Q: The target is the acyl carrier protein from Tsukamurella: MEESIREIVARHGRLTRAISEVAGGDDLYSLGLTSHAAVNVMLAIEDRFAIEFPDSDMSKNTFGTMDSIVATVHRLAG

The starting antibody Fv is: VH: QVQLVQSGAEVKKPGASVKVSCKASGYTFTDYSMHWVRQAPGQRLEWMGWIDPGSGSTRYSQKFQDRVTITRDTSTTTAYMELSSLRSEDTAVYYCALAWNGIAAEILDIWGQGTMVTVSS VL: DIVMTQSPDSLAVSLGERATINCKSSQSLFFKYKNFNALAWYQQKPGQPPNLLIYWGSTRASGVPDRFSGSGSGTDFTLTISSLQAEDVAVYYCHQALDEPWTFGGGTKVEIK

The predicted pose of the binder on its target:
């Protein structure tokens, strides 16, 4: 699961750092994740894992770190 | 009742810095993102950046990225915008504004009263 | 940057008559996954902060009178005041919230003729 999510973030996140250099707690917004890029990451995750993010999970906090994205997807897919 | 109360007007010289505060009340501070928007006299509004008050994460407009710092203090429910290396063209009213915390299409619903910053020699 | 262009720059309308303000964006503001446009309209009176009128292209904010309506989609948007009142004298701004930096139109000053 996490490896797939990291691939999606690398493809759509437009980060200034290679995903292999991104720790789970690193602030993705400071690494270049824009609102538009975060939406693209979310939509790619929805497609890959056949899930829908509820409005309550469509927050800045959810997409702020790899750890928060993975935890949210784990909860929604479980 | 939701309120944003900003610090008072400032007069600064070129090269100085200004730090504007925005005290929030009447809601759960972390439920909304805080945006800073300025308006020079007779000109359009200009977005400067946002802060997620829960995490402290920020994004800045590229125009201001080298000179602006947005922070918050969750214990006092206060956000701050600091603009450094001031120039005469930074003379403007600076607003804080709230949006429901979301990753896209945010709506700036509640605005502070504005803080006039005048930069003159 | 998404460029927001408003027309006209100023508009004089008789009391009770229709005022029409146009806004064009340099790229589509349509957010297809939620089926709305990331476009808002604000009213600003002298010495006051902006006041939200319309969001998502056509949704009226709470407490905004029925005479205000938003229409359009994609790149072309319109704010209509169906029967201008004296208290509607203000500058009106469109605003896109699709992509950073969030940008505003140049404004349209509405006056009573």
């Amino acid at each position: 699961m996490e490896e797939s999510i990291r691939e999606i973030v690398a493809r759509h996140g437009r980060l200034t750092r290679a995903i292999s250099e991104v720790a789970g707690g690193d602030d993705l917004y400071s690494l270049g994740l824009t609102s538009h890029a975060a939406v693209n990451v979310m939509l790619a995750i929805e497609d890959r894992f056949a899930i829908e993010f509820p409005d309550s999970d469509m927050s800045k906090n959810t997409f702020g770190t790899m750890d928060s994205i993975v935890a949210t997807v784990h909860r929604l897919a479980g | 009742q939701v309120q944003l109360v900003q610090s008072g007007a400032e007069v600064k010289k070129p090269g100085a810095s200004v730090k504007v505060s925005c005290k929030a009340s009447g809601y759960t501070f972390t439920d909304y993102s805080m945006h800073w928007v300025r308006q020079a006299p007779g000109q359009r509004l200009e977005w400067m950046g946002w802060i997620d008050p829960g995490s402290g994460s920020t994004r800045y407009s590229q125009k201001f990225q080298d000179r602006v710092t947005i922070t918050r203090d969750t214990s006092t429910t206060t956000a701050y915008m600091e603009l450094s290396s001031l120039r005469s063209e930074d003379t403007a009213v600076y607003y804080c504004a709230l949006a429901w915390n979301g990753i896209a299409a945010e709506i700036l619903d509640i605005w502070g009263q504005g803080t006039m910053v005048t930069v003159s020699s | 940057d998404i460029v927001m262009t408003q027309s006209p720059d100023s508009l004089a309308v008789s009391l009770g008559e229709r005022a029409t303000i146009n806004c064009k964006s340099s790229q589509s503001l349509f957010f297809k996954y939620k089926n709305f446009n990331a476009l808002a309209w604000y009213q600003q009176k002298p010495g006051q902060p902006p006041n939200l009128l319309i969001y998502w292209g056509s949704t009226r904010a709470s407490g905004v009178p029925d005479r205000f309506s938003g229409s359009g989609s994609g790149t072309d948007f319109t704010l209509t005041i169906s029967s201008l009142q004296a208290e509607d004298v203000a500058v009106y701004y469109c605003h896109q919230a699709l992509d950073e930096p969030w940008t505003f139109g140049g404004g349209t000053k509405v006056e009573i003729k």

A: The structures, and the effect of every sequence change, are computed predictions rather than measurements.

Q: Numbering each chain sequentially, with H: for heavy, L: for light and no prefix for the target, what does H:N101E/H:G102E/L:Y33F do?

A: This design is predicted to bind far worse, so the starting antibody remains the current lead. There, H:N101 and H:G102 in CDR-H3 hydrogen-bond to K60, while L:Y33 in CDR-L1 rests against L43. The variant cannot be placed reliably, and no single replacement can be blamed.

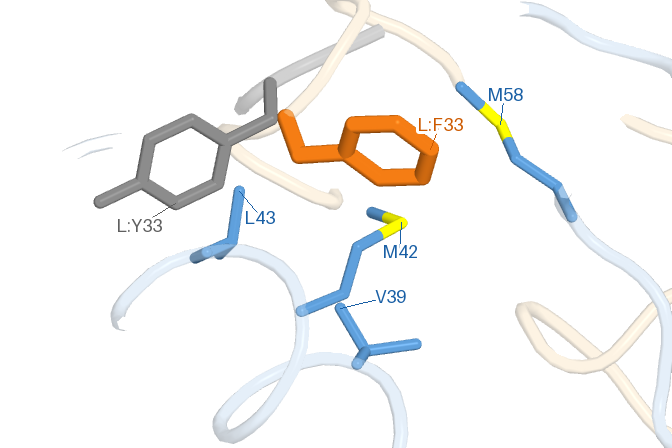
L:Y33F is shown near V39, M42, L43 and M58, with the old side chain gray, the new one orange and target residues blue. Dashes in these pictures mark polar contacts in a single prediction; a bond that most other predictions lack is treated as absent in the text.

Q: What about H:R59K, in CDR-H2?

A: The predicted effect is positive, and this becomes the current lead. Arginine lies against Y29 and hydrogen-bonds to its backbone; lysine bonds to the backbone of target L33 instead. Elsewhere, L:D99 gains hydrogen bonds to T34 and the S35 backbone, H:A104 meets S35, and H:I103 leaves S59. The slimmer cation may let the antibody settle closer around T34 and S35.

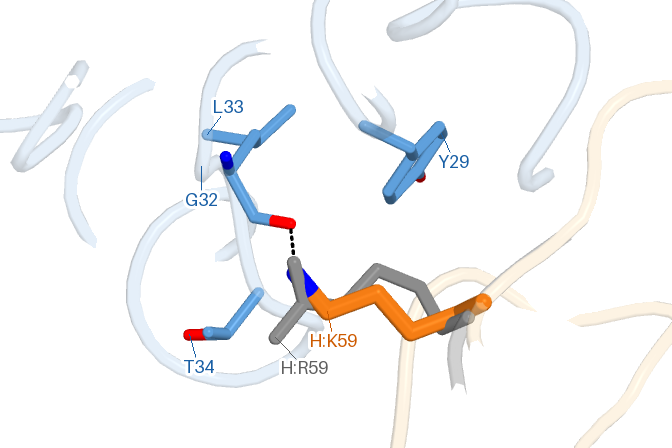
H:R59K appears with target residues Y29, G32, L33 and T34.

Q: How does H:W50L/H:S57K/H:E106D fare?

A: It is predicted to bind much worse and is dropped. In the current lead, H:W50 lies against Y29 and K60, H:S57 hydrogen-bonds to D27, and H:E106 forms a salt bridge with K60. Shrinking the side chains around K60 could be costly, but no dependable pose shows what happens.

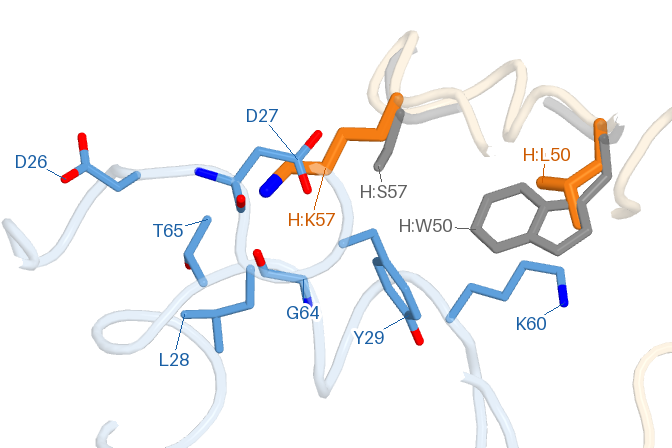
H:S57K and H:W50L are overlaid on the earlier design's pose, near D27, Y29 and K60.

Q: And L:E100D, in CDR-L3?

A: Its predicted effect is negative, so glutamate stays. Glutamate presses against S35 and hydrogen-bonds to both its side chain and backbone. Aspartate keeps the backbone bond and touches T34 but, being a carbon shorter, apparently cannot reach the hydroxyl. H:I103 also trades M42 for S59.

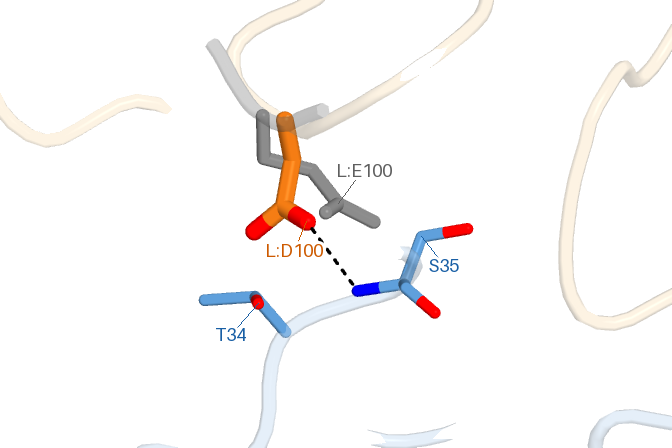
L:E100D is drawn beside T34 and S35.

Q: What happens with H:N101Q?

A: The design is predicted to bind worse and is set aside. In the current lead, this asparagine only grazes M58, S59 and K60. Glutamine finds no lasting contact, and the neighboring H:G102 loses its backbone hydrogen bond to K60, suggesting that the longer amide displaces the loop.

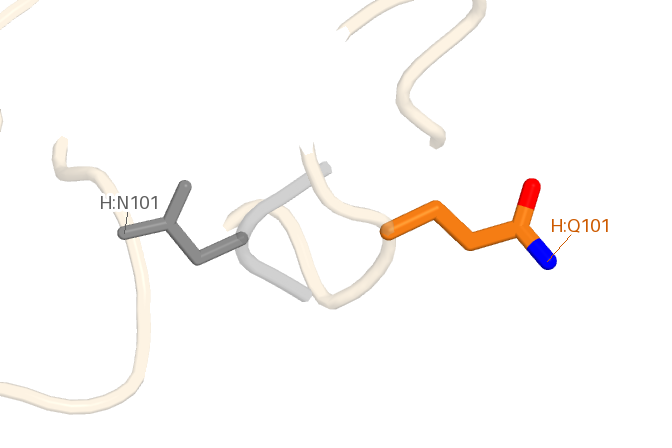
H:N101Q is shown with the old binder laid onto the new pose and no target residue close enough to draw.

Q: What does H:I103F do in CDR-H3?

A: The predicted effect is neutral, and isoleucine is retained. Both side chains nestle against A38, V39, M42, M58 and F63, so this hydrophobic patch seems to accept either a branched chain or a ring. Phenylalanine adds contact with S59 and a backbone hydrogen bond to K60, but the bonds to S35 and M58 disappear, as does that from H:G102 to K60.

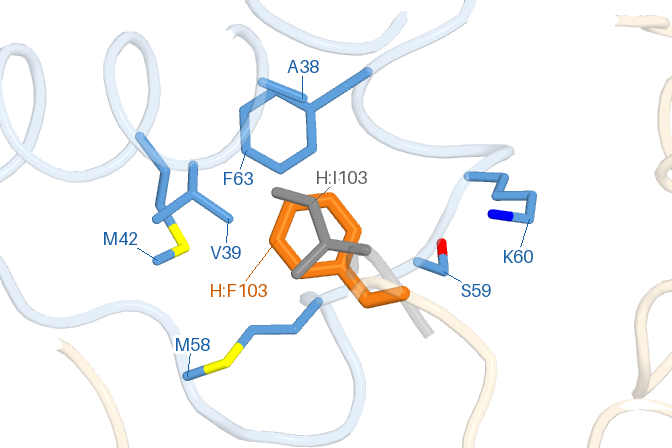
H:I103F sits among A38, V39, M42, M58 and F63.

Q: And H:W50F, in CDR-H2?

A: It is predicted to bind far worse, so tryptophan remains. Phenylalanine still touches Y29 and K60, and H:T58 even gains a backbone hydrogen bond to S30, so the contacts don't explain the drop. Perhaps the broader indole covers the tyrosine ring and lysine's carbon chain more fully.

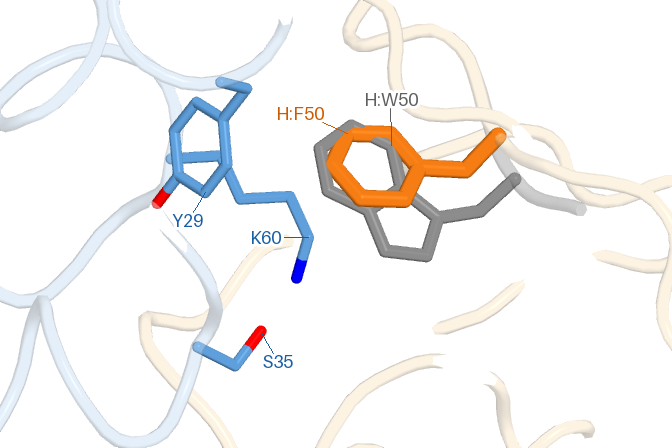
H:W50F is shown with Y29, S35 and K60.

Q: What comes of H:D52G/H:N101D/L:Y33L?

A: The predicted effect is strongly negative, and none is kept. Glycine gives up the contact H:D52 makes with K60. Leucine reaches only L43, whereas L:Y33 spans M42, L43 and M58. Although H:D101 touches S59 and hydrogen-bonds to the K60 backbone, H:K59 loses its bond to target L33. Reduced surface coverage is a plausible cause, though the replacements cannot be separated.

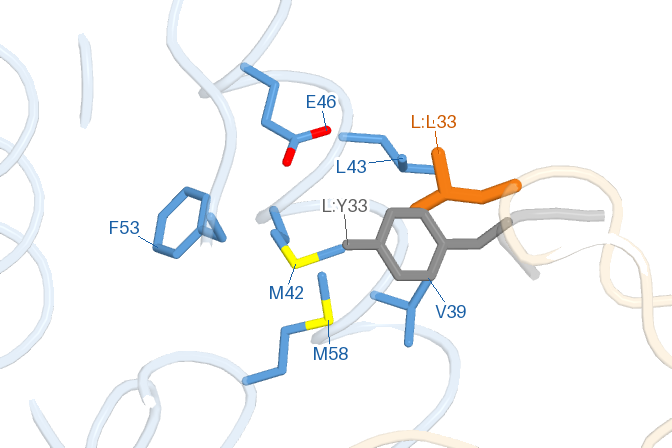
L:Y33L appears near V39, M42, L43 and M58.

Q: How about H:I103S?

A: This design is predicted to bind much worse and is discarded. It has no trustworthy pose, but a small polar serine would probably leave bare the hydrophobic patch that isoleucine covers. That reading fits the tolerance for phenylalanine.

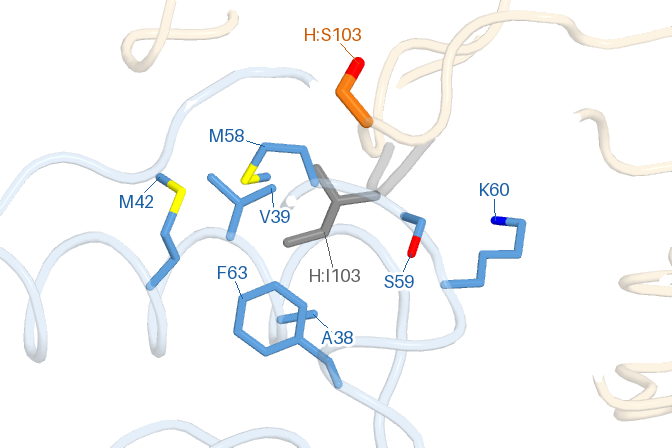
H:I103S is drawn with A38, V39, M42, M58 and F63.

Q: What about its neighbor, with H:G102T?

A: It is predicted to bind far better and becomes the current lead. The contacts offer little explanation: glycine's backbone hydrogen bond to K60 goes, and threonine merely brushes M58, S59 and K60. L:L98 gains contact with H36, while H:I103 lets go of S35 and M42. One possibility is that a beta-branched residue steadies a loop that glycine leaves flexible.

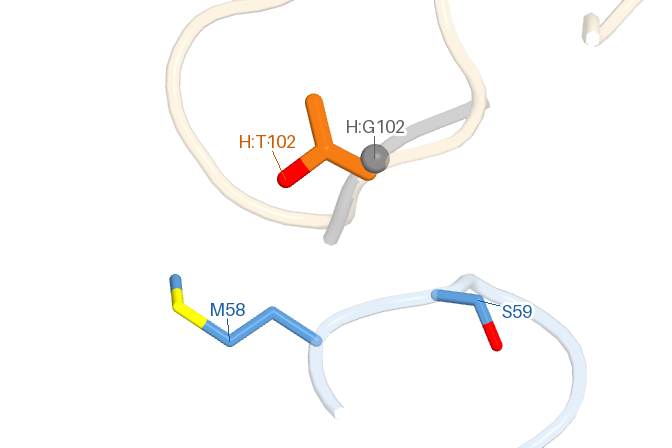
H:G102T lies beside M58 and S59.

Q: What does H:M34I do in CDR-H1?

A: Predicted binding is essentially unchanged, and methionine stays. Neither side chain makes sustained contact with the target, so this exchange of hydrophobic residues probably leaves the interface alone.

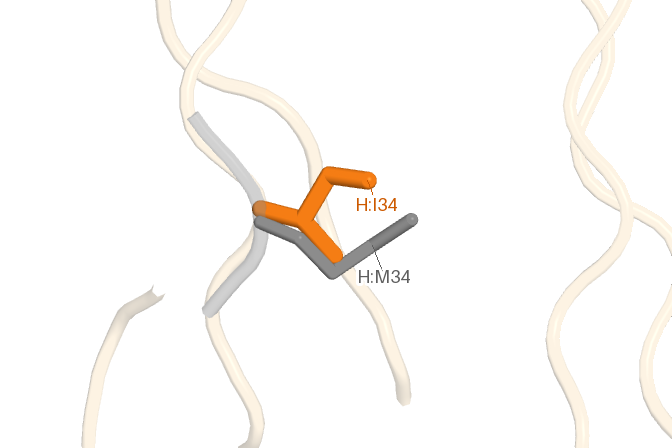
H:M34I is shown with no target residue near enough to draw.

Q: And L:D99E, in CDR-L3?

A: The predicted effect is negative, so aspartate is kept. Both acids form a salt bridge with R14 and touch H36. Aspartate also hydrogen-bonds to T34 and the backbone of S35 and H36, bonds that glutamate loses. Backbone amides at the start of a helix welcome a carboxylate, and the longer side chain likely overshoots them.

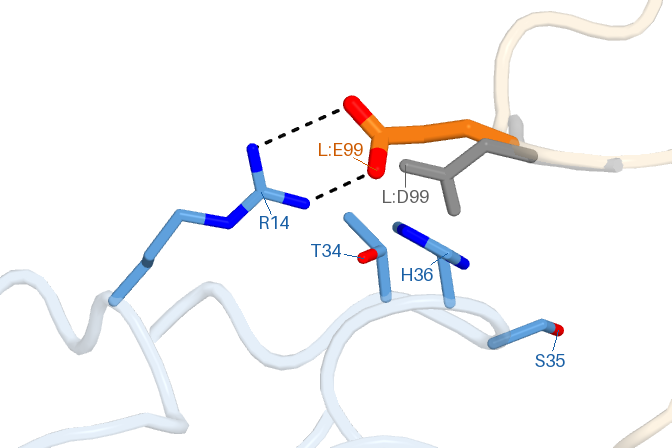
L:D99E appears with R14, T34, S35 and H36.

Q: How does H:K59R/H:I103G/L:Y33F turn out?

A: It is predicted to bind far worse, leaving the current lead in place. No reliable arrangement emerges. The design undoes the favorable lysine, now bonded to the backbone of target Y29 and L33, strips the side chain from H:I103, and removes the hydroxyl of L:Y33. Losing isoleucine could suffice, judging by serine, but is not isolated here.

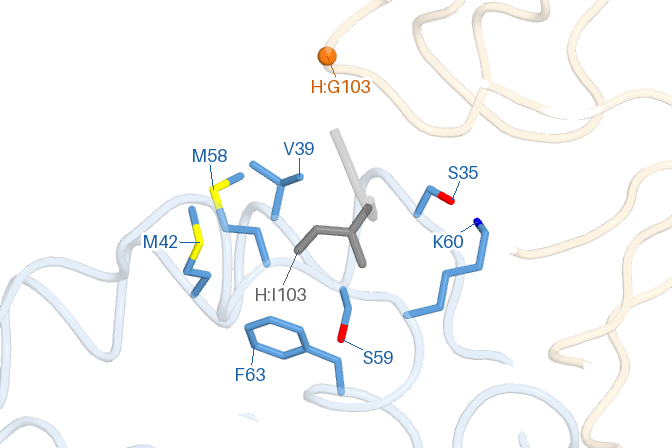
H:I103G is overlaid on the earlier design's pose, near V39, M42, M58 and F63.

Q: What happens with H:E106H, in CDR-H3?

A: The predicted effect is large and negative, so glutamate remains. Its carboxylate pairs with the positive charge of K60, which a mostly neutral histidine could not do. The variant's placement is uncertain, but the missing salt bridge is a likely cause.

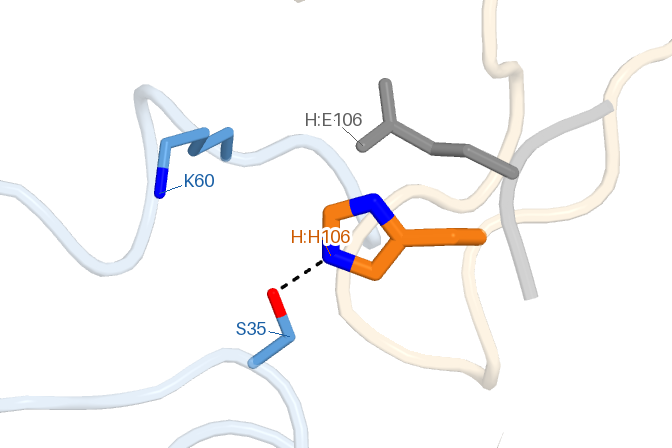
H:E106H is drawn near S35 and K60.

Q: And H:W50Q?

A: This design is predicted to bind much worse and is not kept. It yields no convincing pose. Flexible, polar glutamine presumably cannot supply the broad surface that tryptophan offers Y29 and K60, where even phenylalanine falls short.

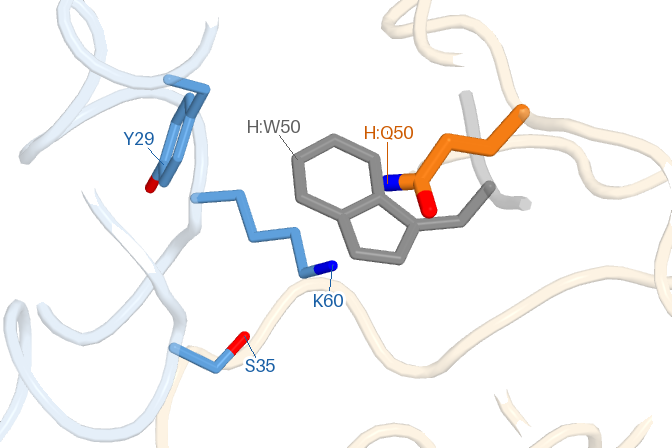
H:W50Q appears beside Y29, S35 and K60.

Q: What about H:S57N/H:T102E/H:E106D?

A: The predicted effect is strongly negative, and the current lead stands. Asparagine loses serine's hydrogen bond to D27. H:D106 preserves the salt bridge with K60, and the H:E102 backbone bonds to that lysine, yet H:D52 and H:N101 both lose hold of it. Charge pairing alone seems insufficient, though the individual effects are unresolved.

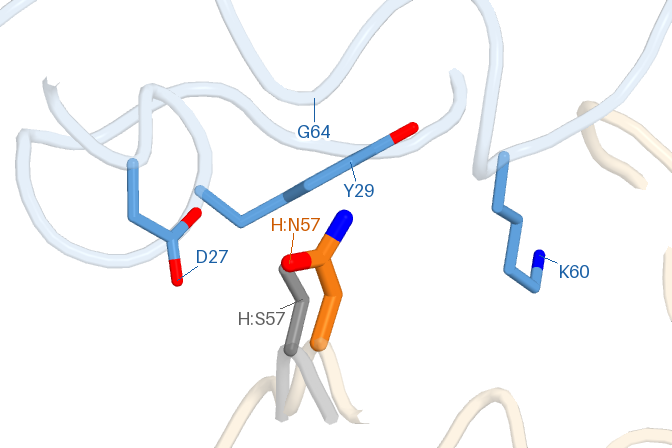
H:S57N is shown with D27, Y29, K60 and G64.

Q: How does H:W50M/H:I103M/H:A104F fare?

A: It is predicted to bind far worse and is dropped. Flexible methionines replace the tryptophan against Y29 and K60 and the isoleucine in the hydrophobic patch, while a bulky ring replaces an alanine that skims V39 and M58. Without a credible pose the cause is unclear, although every design lacking H:W50 has fared badly.

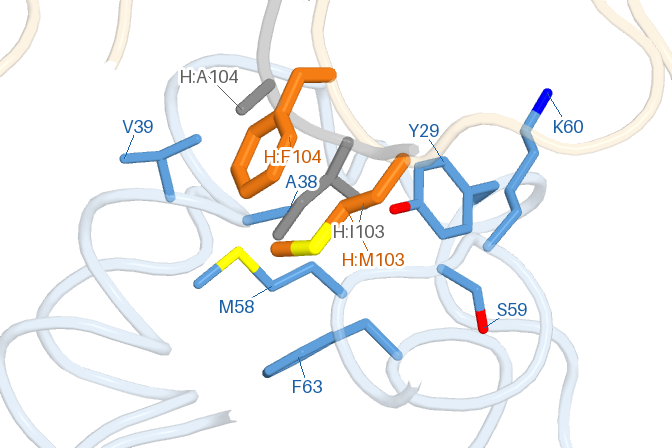
H:I103M and H:A104F appear near A38, V39, M58 and F63.

Q: What does H:A104I/L:F36I/L:W102L do?

A: This design is predicted to bind better and becomes the current lead. In CDR-H3, H:I104 lightly touches M42 as well as V39 and M58. Neither L:F36 nor L:I36 in CDR-L1 steadily engages the target, and L:W102L in CDR-L3 removes faint contacts with S35 and K60. These small shifts don't explain the gain; together the replacements may improve how the loops fit against each other.

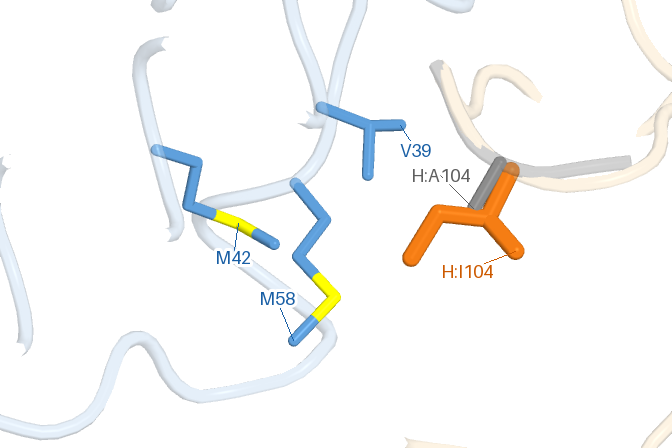
H:A104I is drawn with V39, M42 and M58.

Q: Which design is best overall?

A: The one carrying H:R59K/H:G102T/H:A104I/L:F36I/L:W102L, which has a confidently modelled interface and is predicted to bind far better than the start: VH: QVQLVQSGAEVKKPGASVKVSCKASGYTFTDYSMHWVRQAPGQRLEWMGWIDPGSGSTKYSQKFQDRVTITRDTSTTTAYMELSSLRSEDTAVYYCALAWNTIIAEILDIWGQGTMVTVSS VL: DIVMTQSPDSLAVSLGERATINCKSSQSLFFKYKNINALAWYQQKPGQPPNLLIYWGSTRASGVPDRFSGSGSGTDFTLTISSLQAEDVAVYYCHQALDEPLTFGGGTKVEIK

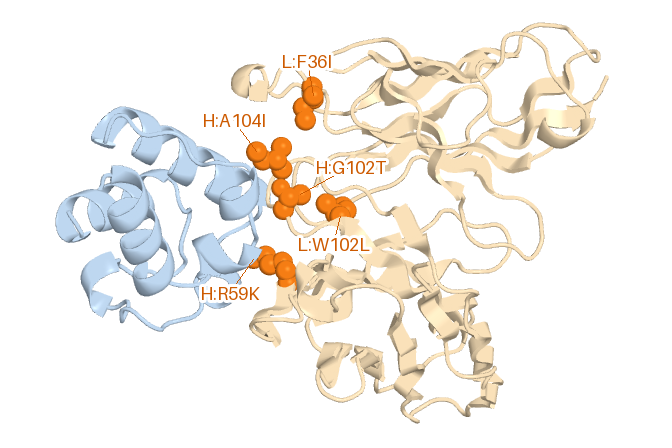
The whole final complex shows the target in pale blue, the binder in pale orange and side chains that differ from the start as orange spheres.

Q: What does this target want from a binder?

A: The predictions favor enclosing K60 with the broad aromatic H:W50, the acidic H:E106, and the compact polar H:S33, H:D52 and H:N101. Nearby, H:S57 offers a hydroxyl to D27, and H:K59 bonds to the target backbone.

The patch around V39, M58 and F63 favors a substantial hydrophobic residue at H:103, isoleucine or phenylalanine, with threonine preferred over glycine at H:102. L:Y33 extends the coverage to M42 and L43, while L:K34 pairs with D55. Around T34, S35 and H36, the length of the acid matters: aspartate at L:99, glutamate at L:100.

The predictions argue against shrinking H:W50, making H:I103 small or polar, removing the charge of H:E106, or lengthening H:N101. Even conservative replacements can weaken predicted binding where hydrogen bonds depend on exact reach.